The target is a DUF3536 domain-containing protein from a Chloroflexota bacterium.

Target sequence: MGGTRLPSDQHLVECIHLLLEAEYYLQYSFTSCGFFFEDLDRIEPRNDIAFARRAISLFWQAVAVDLQHDFLKDLKHAKSWRTKLTGLDLYKQLPIVKPGLLPPL

Starting binder: MRTRRKREIIRNNFPIFRRLFRLQRFALLVLIFLAVLSTEHNSDASVELKEQIEERIQRNTGQFNEPKRRFEALERDEEEEE

Co-folded model of the target and the binder:
């Protein structure tokens, strides 16, 4: 516990904590291998999409960088053979979040 | 079901997996940048944070290689069946 922290130091620490949490969700979504199951509309890939949205939200809150746009473009090209829903459709089925927590669509 | 469907599933989903890898890599790079900025204020905490982030970068790199190898292996199986 050194001397008094500057206001920018408090903001920096908060951003680091938010980004560490975002990285945790990205790690979880990335390593679960949900995207290699036989169909996109299964619990494992849907959970990975939810984790990715959580990370996108944390990034937006921390540094106002929009990671959603490119992610949705990639999701749009993926389709469930079972239900015909796209990854974008699955993303839109996720529970609604508080306004301002995600980049604008 | 036929291996044609498996190939299509992997081709369908690999771009999403690759996107997640890129997002995670970007997050880690931003974290490294912020850790460097924080060094001016607490060098002991910054060293611990940098080591943690470097470990995650190494893990991230290794984790991408395994799914990529599985993807490539399925493509080889497709060629052998044709």
């Amino acid at each position: 516990m050194g001397g008094t922290r500057l206001p920018s130091d408090q903001h920096l620490v908060e951003c680091i904590h938010l980004l560490l949490e975002a990285e945790y969700y990205l790690q979880y979504s990335f390593t679960s291998c949900g995207f290699f199951f036989e169909d996109l509309d299964r619990i494992e890939p849907r959970n990975d999409i939810a984790f990715a949205r959580r990370a996108i939200s944390l990034f937006w809150q921390a540094v106002a960088v929009d990671l959603q746009h490119d992610f949705l473009k990639d999701l749009k090209h993926a389709k469930s053979w079972r239900t015909k829903l796209t990854g974008l459709d699955l993303y839109k089925q996720l529970p609604i979040v508080k306004p301002g927590l995600l980049p604008p669509l | 079901m036929r291996t044609r469907r498996k190939r299509e599933i992997i081709r369908n989903n690999f771009p999403i997996f690759r996107r997640l890898f890129r997002l995670q890599r970007f997050a880690l790079l931003v974290l490294i940048f912020l850790a460097v900025l924080s060094t001016e204020h607490n060098s002991d905490a910054s060293v611990e944070l940098k080591e943690q982030i470097e470990e995650r970068i190494q893990r991230n790199t290794g984790q991408f290689n395994e799914p990529k190898r599985r993807f490539e292996a399925l493509e080889r199986d497709e060629e052998e069946e044709e």

All structures and binding effects described here are predicted by computation, and none has been measured.

## Position 8

Q: What does E8P do in the binder's first helix?

A: The mutant ranks lower and is dropped. Glu8 only grazes the target's Trp81, as does Pro8, while the binder's Gln24 loses its hydrogen bond to target Gln27. Proline lacks a backbone NH, so a disturbed helix is a plausible cause.

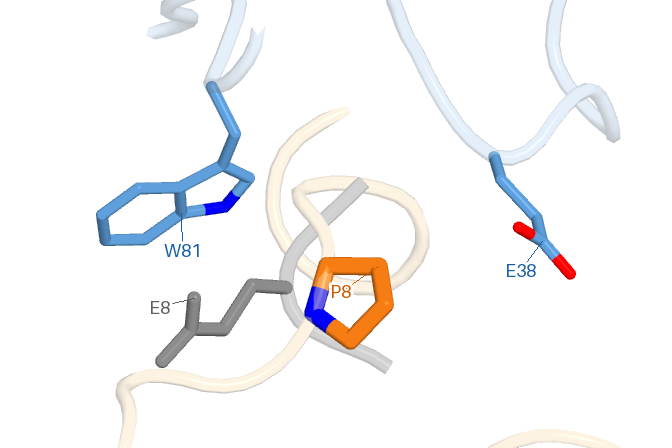
E8P near target Glu38 and Trp81, with the old binder laid onto the new pose, the old side chain gray, the new one orange and target residues blue. Only one of the repeated predictions is pictured each time, with dashes for its possible hydrogen bonds; the text counts only contacts that most of the models share.

## Positions 9 and 64

Q: How do I9R and F64V fare together?

A: Predicted binding is essentially unchanged, so the parent sequence stays. Ile9 packs against target Glu38, and Arg9 adds a salt bridge to it and reaches Trp81. In the second helix, Val64 touches target Phe30 as Phe64 does. Binder Asn12 loses its hold on Ala78 and Lys79, which may offset the new charge pair.

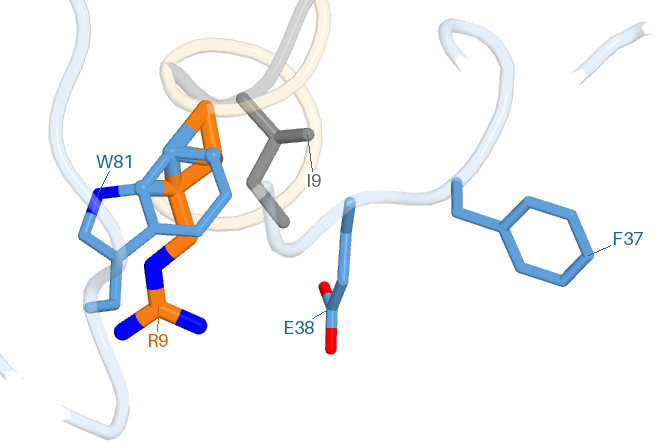
I9R beside target Phe37, Glu38 and Trp81.

## Positions 26 and 31

Q: What happens with F26M and L31F?

A: The predicted loss is large, and both are discarded. The binder's Phe26 lies against target Phe59, Val65 and Leu67, but Met26 keeps only Leu67. Leu31 meets target Ile16, Leu19 and Leu20, whereas Phe31 misses Leu19. Both new residues are hydrophobic, so shape probably matters here, though either mutation could be responsible.

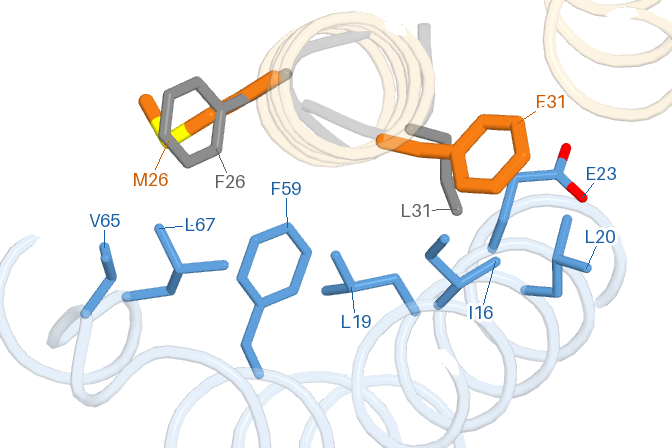
L31F and F26M among target Ile16, Leu19, Leu20, Phe59, Val65 and Leu67.

## Positions 21 and 30

Q: What is the effect of F21M with V30A?

A: The mutant ranks about level with the parent sequence, which is retained. Met21 takes over the contact that binder Phe21 makes with target Phe30. Ala30 merely brushes target Leu19, where Val30 sits against it, suggesting that this contact contributes little.

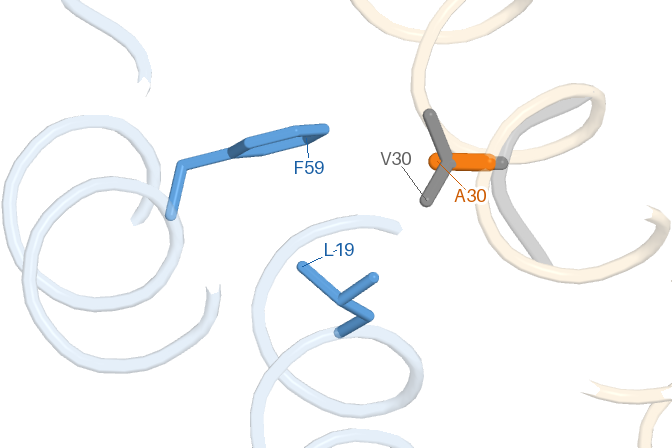
V30A near target Leu19 and Phe59.

## Position 16

Q: How does the isomer swap I16L turn out?

A: It is predicted to diminish binding sharply and is not kept. The binder's Ile16 nestles among target Phe35, Leu75 and Ala78. Leu16 trades Ala78 for the charged Asp74, and binder Asn13 stops packing against Phe35. Leucine branches one carbon farther from the backbone, which seems to fit this hydrophobic site poorly.

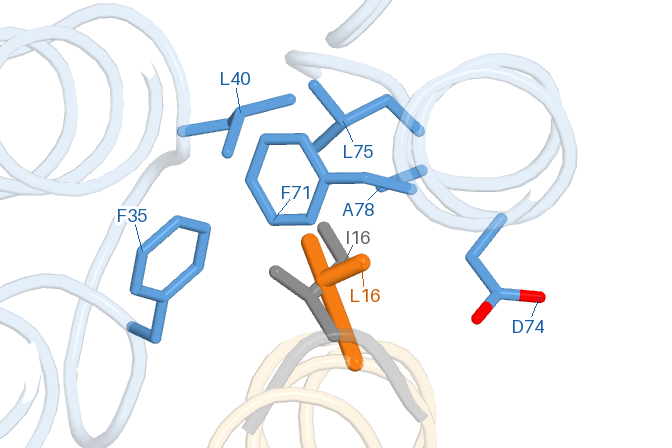
I16L with target Phe35, Asp74, Leu75 and Ala78.

## Positions 9 and 31

Q: Where does a mutant with I9P and L31V rank?

A: It ranks lower, so neither mutation is kept. Pro9 gives up the contact with target Glu38, and the shorter Val31 retains target Leu19 and Leu20 but not Ile16. Hydrogen bonds from binder Asn12 and His41 to the target also disappear. Helix strain from proline, thinner packing, or both could explain the drop.

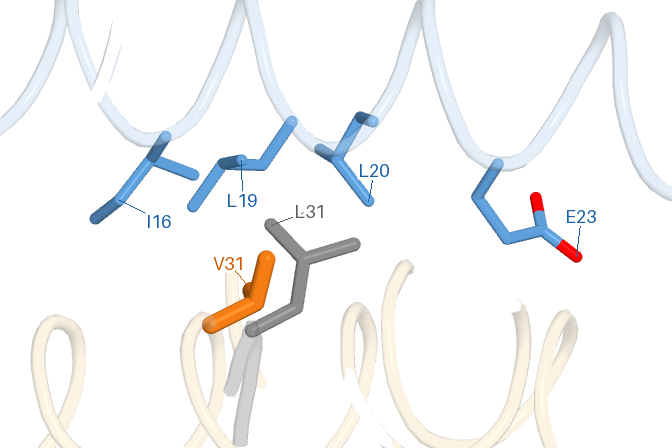
L31V facing target Ile16, Leu19 and Leu20.

## Position 30

Q: Does V30M alter the prediction?

A: The predicted effect is neutral, and Val30 stays. Methionine rests on target Leu19 just as valine does, and its extra length finds no new partner. Together with the alanine mutant, this suggests a position that is relaxed about size.

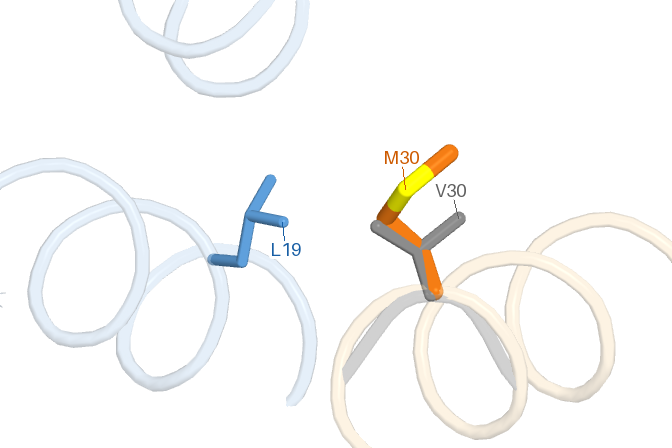
V30M beside target Leu19.

## Positions 27 and 64

Q: What comes of pairing A27T with F64V?

A: There is no clear predicted gain or loss, and the parent sequence stands. Ala27 touches target Phe59, and the larger Thr27 also reaches Leu19 and Glu23. Val64 again keeps target Phe30. Binder Asn60 gains hydrogen bonds to target Glu23 and Gln27, but Gln24 loses its bond to Gln27 and Phe26 leaves Val65, so the changes may cancel.

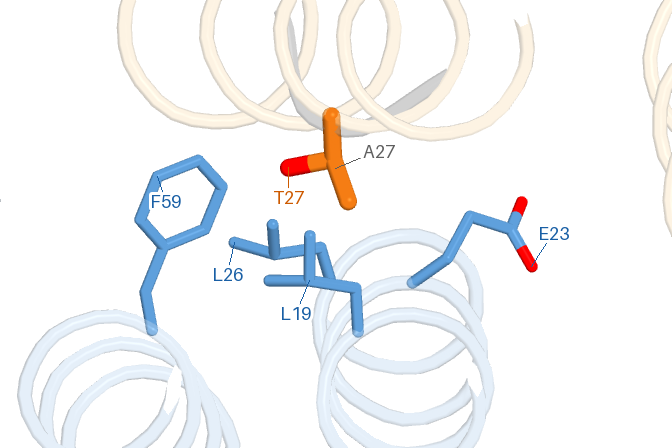
A27T among target Leu19, Glu23 and Phe59.

## Positions 24 and 56

Q: How does the binder respond to Q24R and R56P?

A: The mutant ranks far lower and is rejected. In the parent sequence, Gln24 hydrogen-bonds to target Glu23 and Gln27, while Arg56 forms a salt bridge with Glu23. The mutant cannot be placed reliably on the target, so its contacts are unknown. Proline removes a positive charge and could kink the second helix, but Arg24 may share the blame.

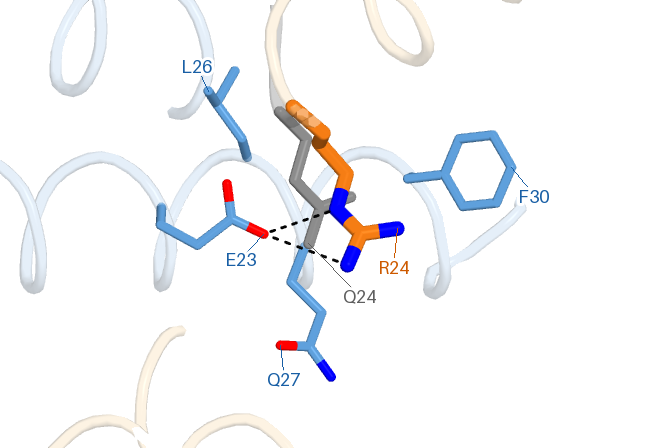
Q24R near target Glu23, Leu26, Gln27 and Phe30.

## Position 12

Q: What does N12L change?

A: Predicted binding stays about the same, and Asn12 remains. Asparagine packs against target Ala78 and hydrogen-bonds to the backbone of Lys79. Leucine cannot make that bond and only skims His77 and Ala78, so the bond appears dispensable.

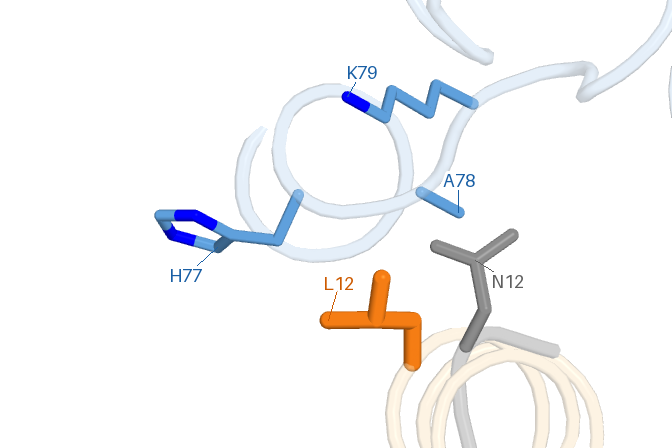
N12L beside target His77, Ala78 and Lys79.

## Positions 19 and 21

Q: What follows from R19A plus F21V?

A: Predicted binding is greatly reduced, and both are set aside. The binder's Arg19 lies along target Asp70 and Phe71 and forms a salt bridge with Asp74. Ala19 still touches Phe71 and Asp74 but has no charge to offer. Val21 keeps the contact with target Phe30. The missing salt bridge is a likely cause, although shrinking Phe21 could also matter.

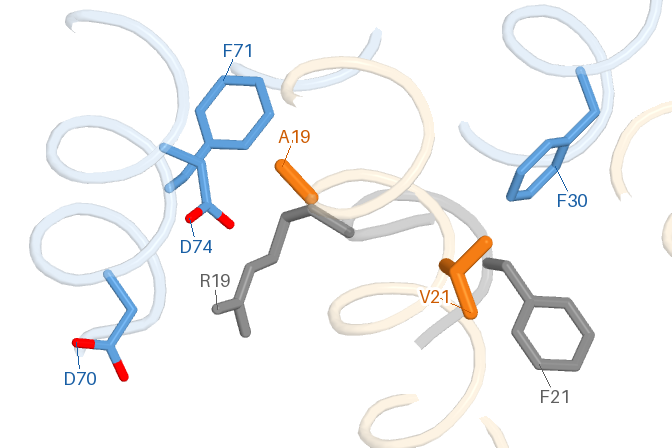
R19A and F21V with target Phe30, Asp70, Phe71 and Asp74.

## Positions 8 and 63

Q: How do E8V and Q63V compare with the parent sequence?

A: They rank about equal to it and are not adopted. Val8 has no steady partner on the target, where Glu8 has only a faint contact with Trp81. Val63 keeps target Thr31 but loses the packing on Phe30 and the hydrogen bond to Gln27 that Gln63 provides. Neither original side chain looks essential.

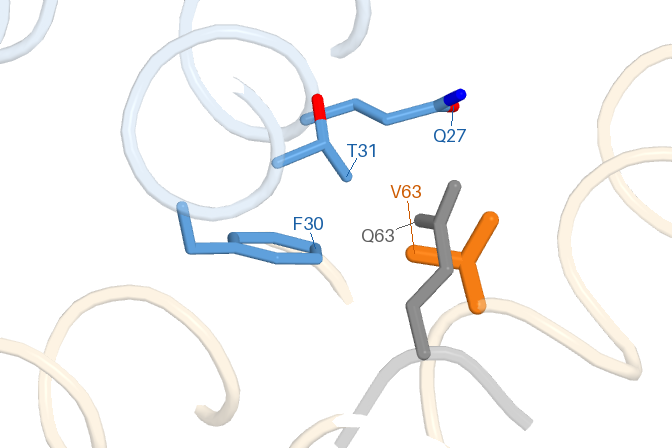
Q63V near target Gln27, Phe30 and Thr31.

## Position 24

Q: What does Q24D do on its own?

A: It is predicted to boost binding, and this mutant becomes the parent sequence. Asp24 gives up glutamine's hydrogen bonds to target Glu23 and Gln27 and its packing on Leu26. It now lies against Phe30 and Glu23, whose negative charge should repel it, so its own contacts do not explain the gain.

Changes elsewhere may help: binder Asn60 hydrogen-bonds to Glu23, Val30 reaches target Phe59, and Ile9 meets target Phe36. Similar contacts appear in mutants with no predicted gain, however, so the cause is uncertain.

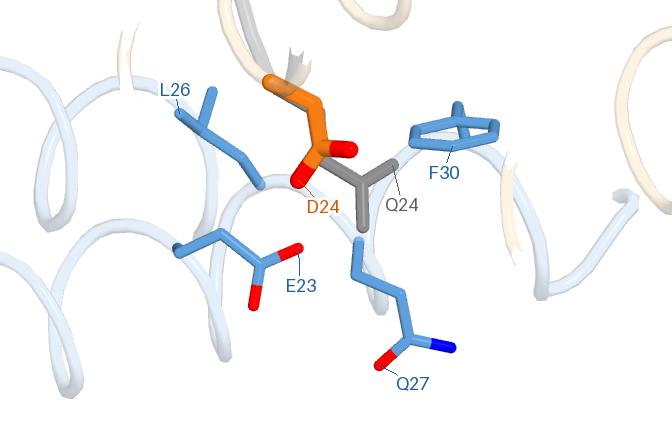
Q24D among target Glu23, Leu26, Gln27 and Phe30.

## Positions 8 and 28

Q: With Asp24 in place, how do E8D and L28H fare?

A: The predicted effect is negative, and neither is kept. Asp8 touches target Trp81, where Glu8 now has no steady contact. His28 packs against target Glu23 as Leu28 does and adds a hydrogen bond. These added contacts do not account for a loss, though both new residues generally favor helices less than those they replace.

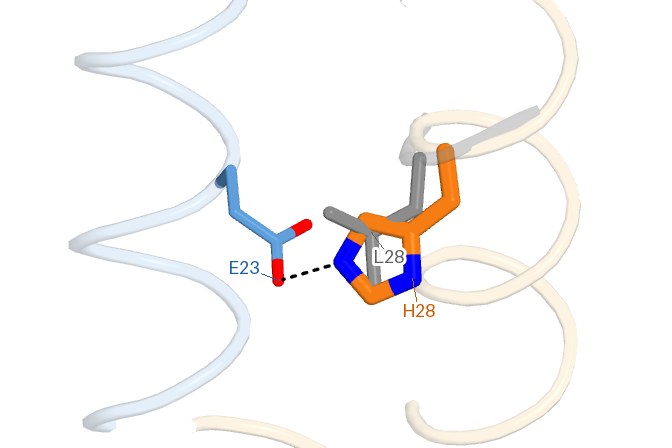
L28H beside target Glu23.

## Positions 52 and 63

Q: What do the positive charges of Q52R and Q63K bring?

A: Predicted binding is much the same, so the parent sequence holds. Gln52, in the second helix, is only just in reach of target Leu20, and Arg52 makes no lasting contact. Lys63 rests on target Thr31, like Gln63 in the current parent. Neither charge finds an acidic partner on the target, which may be why little changes.

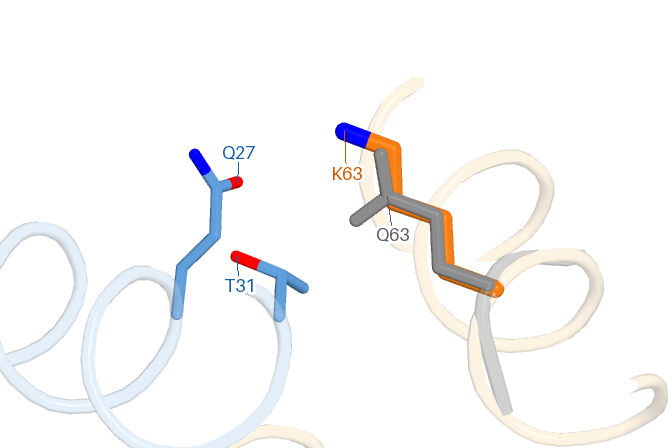
Q63K near target Gln27 and Thr31.

## Position 16 again

Q: What is the result of I16A?

A: A large predicted loss results, and the binder keeps Ile16. The mutant has no dependable modelled position on the target. Alanine's methyl group presumably cannot fill the space between target Phe35, Leu75 and Ala78. Since leucine also ranks far lower, both size and branching seem to count.

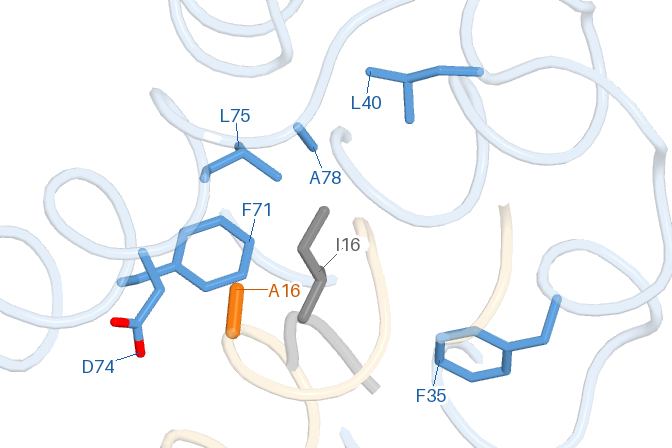
I16A with target Phe35, Leu75 and Ala78.

## Position 9

Q: How does I9Y affect the prediction?

A: The mutant ranks much lower and is dropped. Ile9 packs against the target loop at Phe36, Phe37 and Glu38. Tyr9 spreads from Phe35 to Asp39 and hydrogen-bonds to the backbone from Gly34 to Phe37. Meanwhile, binder Asn12 loses its bond to Lys79 and Asn13 its packing on Phe35. The rigid ring may displace these neighbors, whereas flexible arginine was tolerated in an earlier pair.

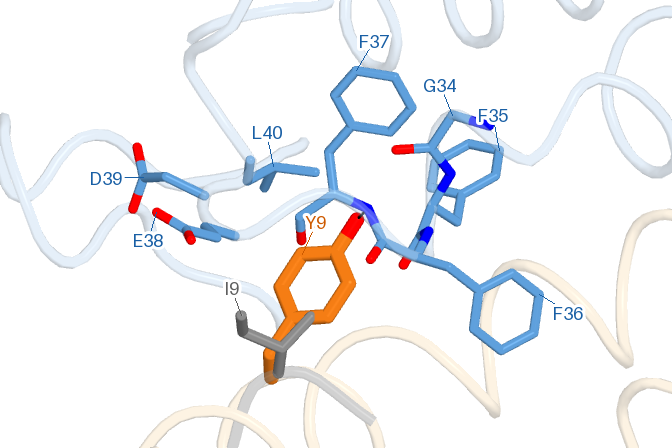
I9Y along the target loop from Gly34 to Leu40.

## Position 13

Q: What happens with N13F?

A: The predicted effect is strongly negative, so Asn13 stays. This binder residue packs against target Phe35 and hydrogen-bonds to its backbone. The mutant yields no trustworthy arrangement of the complex. Phenylalanine's side chain cannot make that bond and may be too bulky for the space.

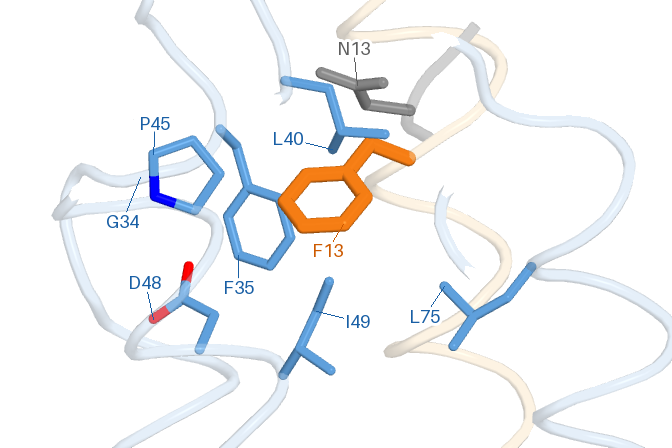
N13F near target Gly34, Phe35, Leu40 and Leu75.

## Positions 10 and 38

Q: What do I10L and S38L do together?

A: Predicted binding is improved, and both mutations are kept. Leu10 packs against target Phe36 just as Ile10 does. Ser38 hardly reaches target Leu12, but Leu38 settles against both Leu12 and Ile16 of the target. Covering this hydrophobic surface is the likelier source of the gain, though neither mutation is tested alone.

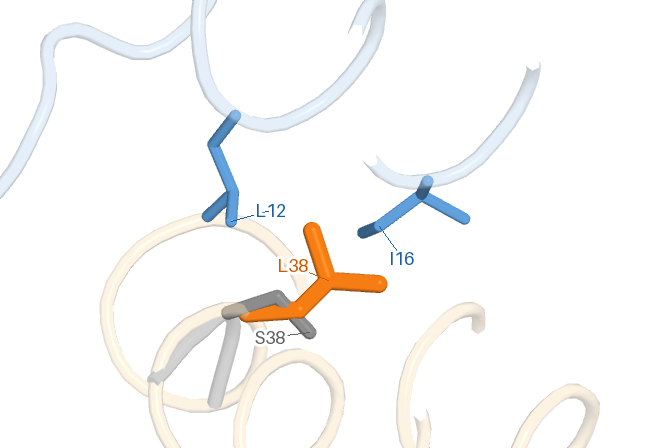
S38L beside target Leu12 and Ile16.

## The overall best design

The best design carries I10L, Q24D and S38L, and it ranks far higher than the starting binder, with a confidently predicted interface.

Final binder: MRTRRKREILRNNFPIFRRLFRLDRFALLVLIFLAVLLTEHNSDASVELKEQIEERIQRNTGQFNEPKRRFEALERDEEEEE

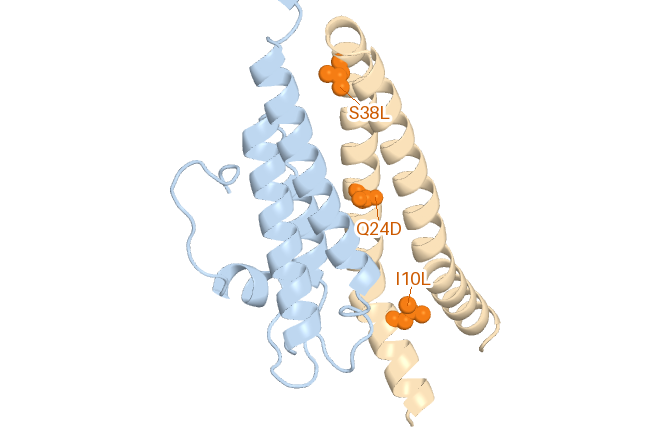
The whole final complex, with the target pale blue, the binder pale orange and the side chains that differ from the start as orange spheres.

## What the target wants

The predictions favor a long first helix with closely fitted hydrophobic side chains. The clearest preference is for isoleucine at binder position 16, against target Phe35, Leu75 and Ala78. Evidence from paired mutations also supports Phe26 against target Phe59, Val65 and Leu67, Leu31 against target Ile16, Leu19 and Leu20, and Leu38 against target Leu12 and Ile16.

Among the binder's polar residues, the predictions favor a small hydrogen-bonding Asn13 at the backbone of target Phe35, and aspartate over glutamine at position 24, for reasons that remain unclear. Arg19 and Arg56, which pair with target Asp74 and Glu23, look worth keeping, although neither is changed alone. Binder positions 12, 30, 52, 63 and 64 appear more forgiving.

The changes to avoid are aromatic rings at binder positions 9 and 13, leucine or alanine at 16, and probably proline within either helix. Extra hydrogen bonds or salt bridges do not reliably raise predicted binding, so the safer course is to preserve the fitted core and extend hydrophobic packing at its edge.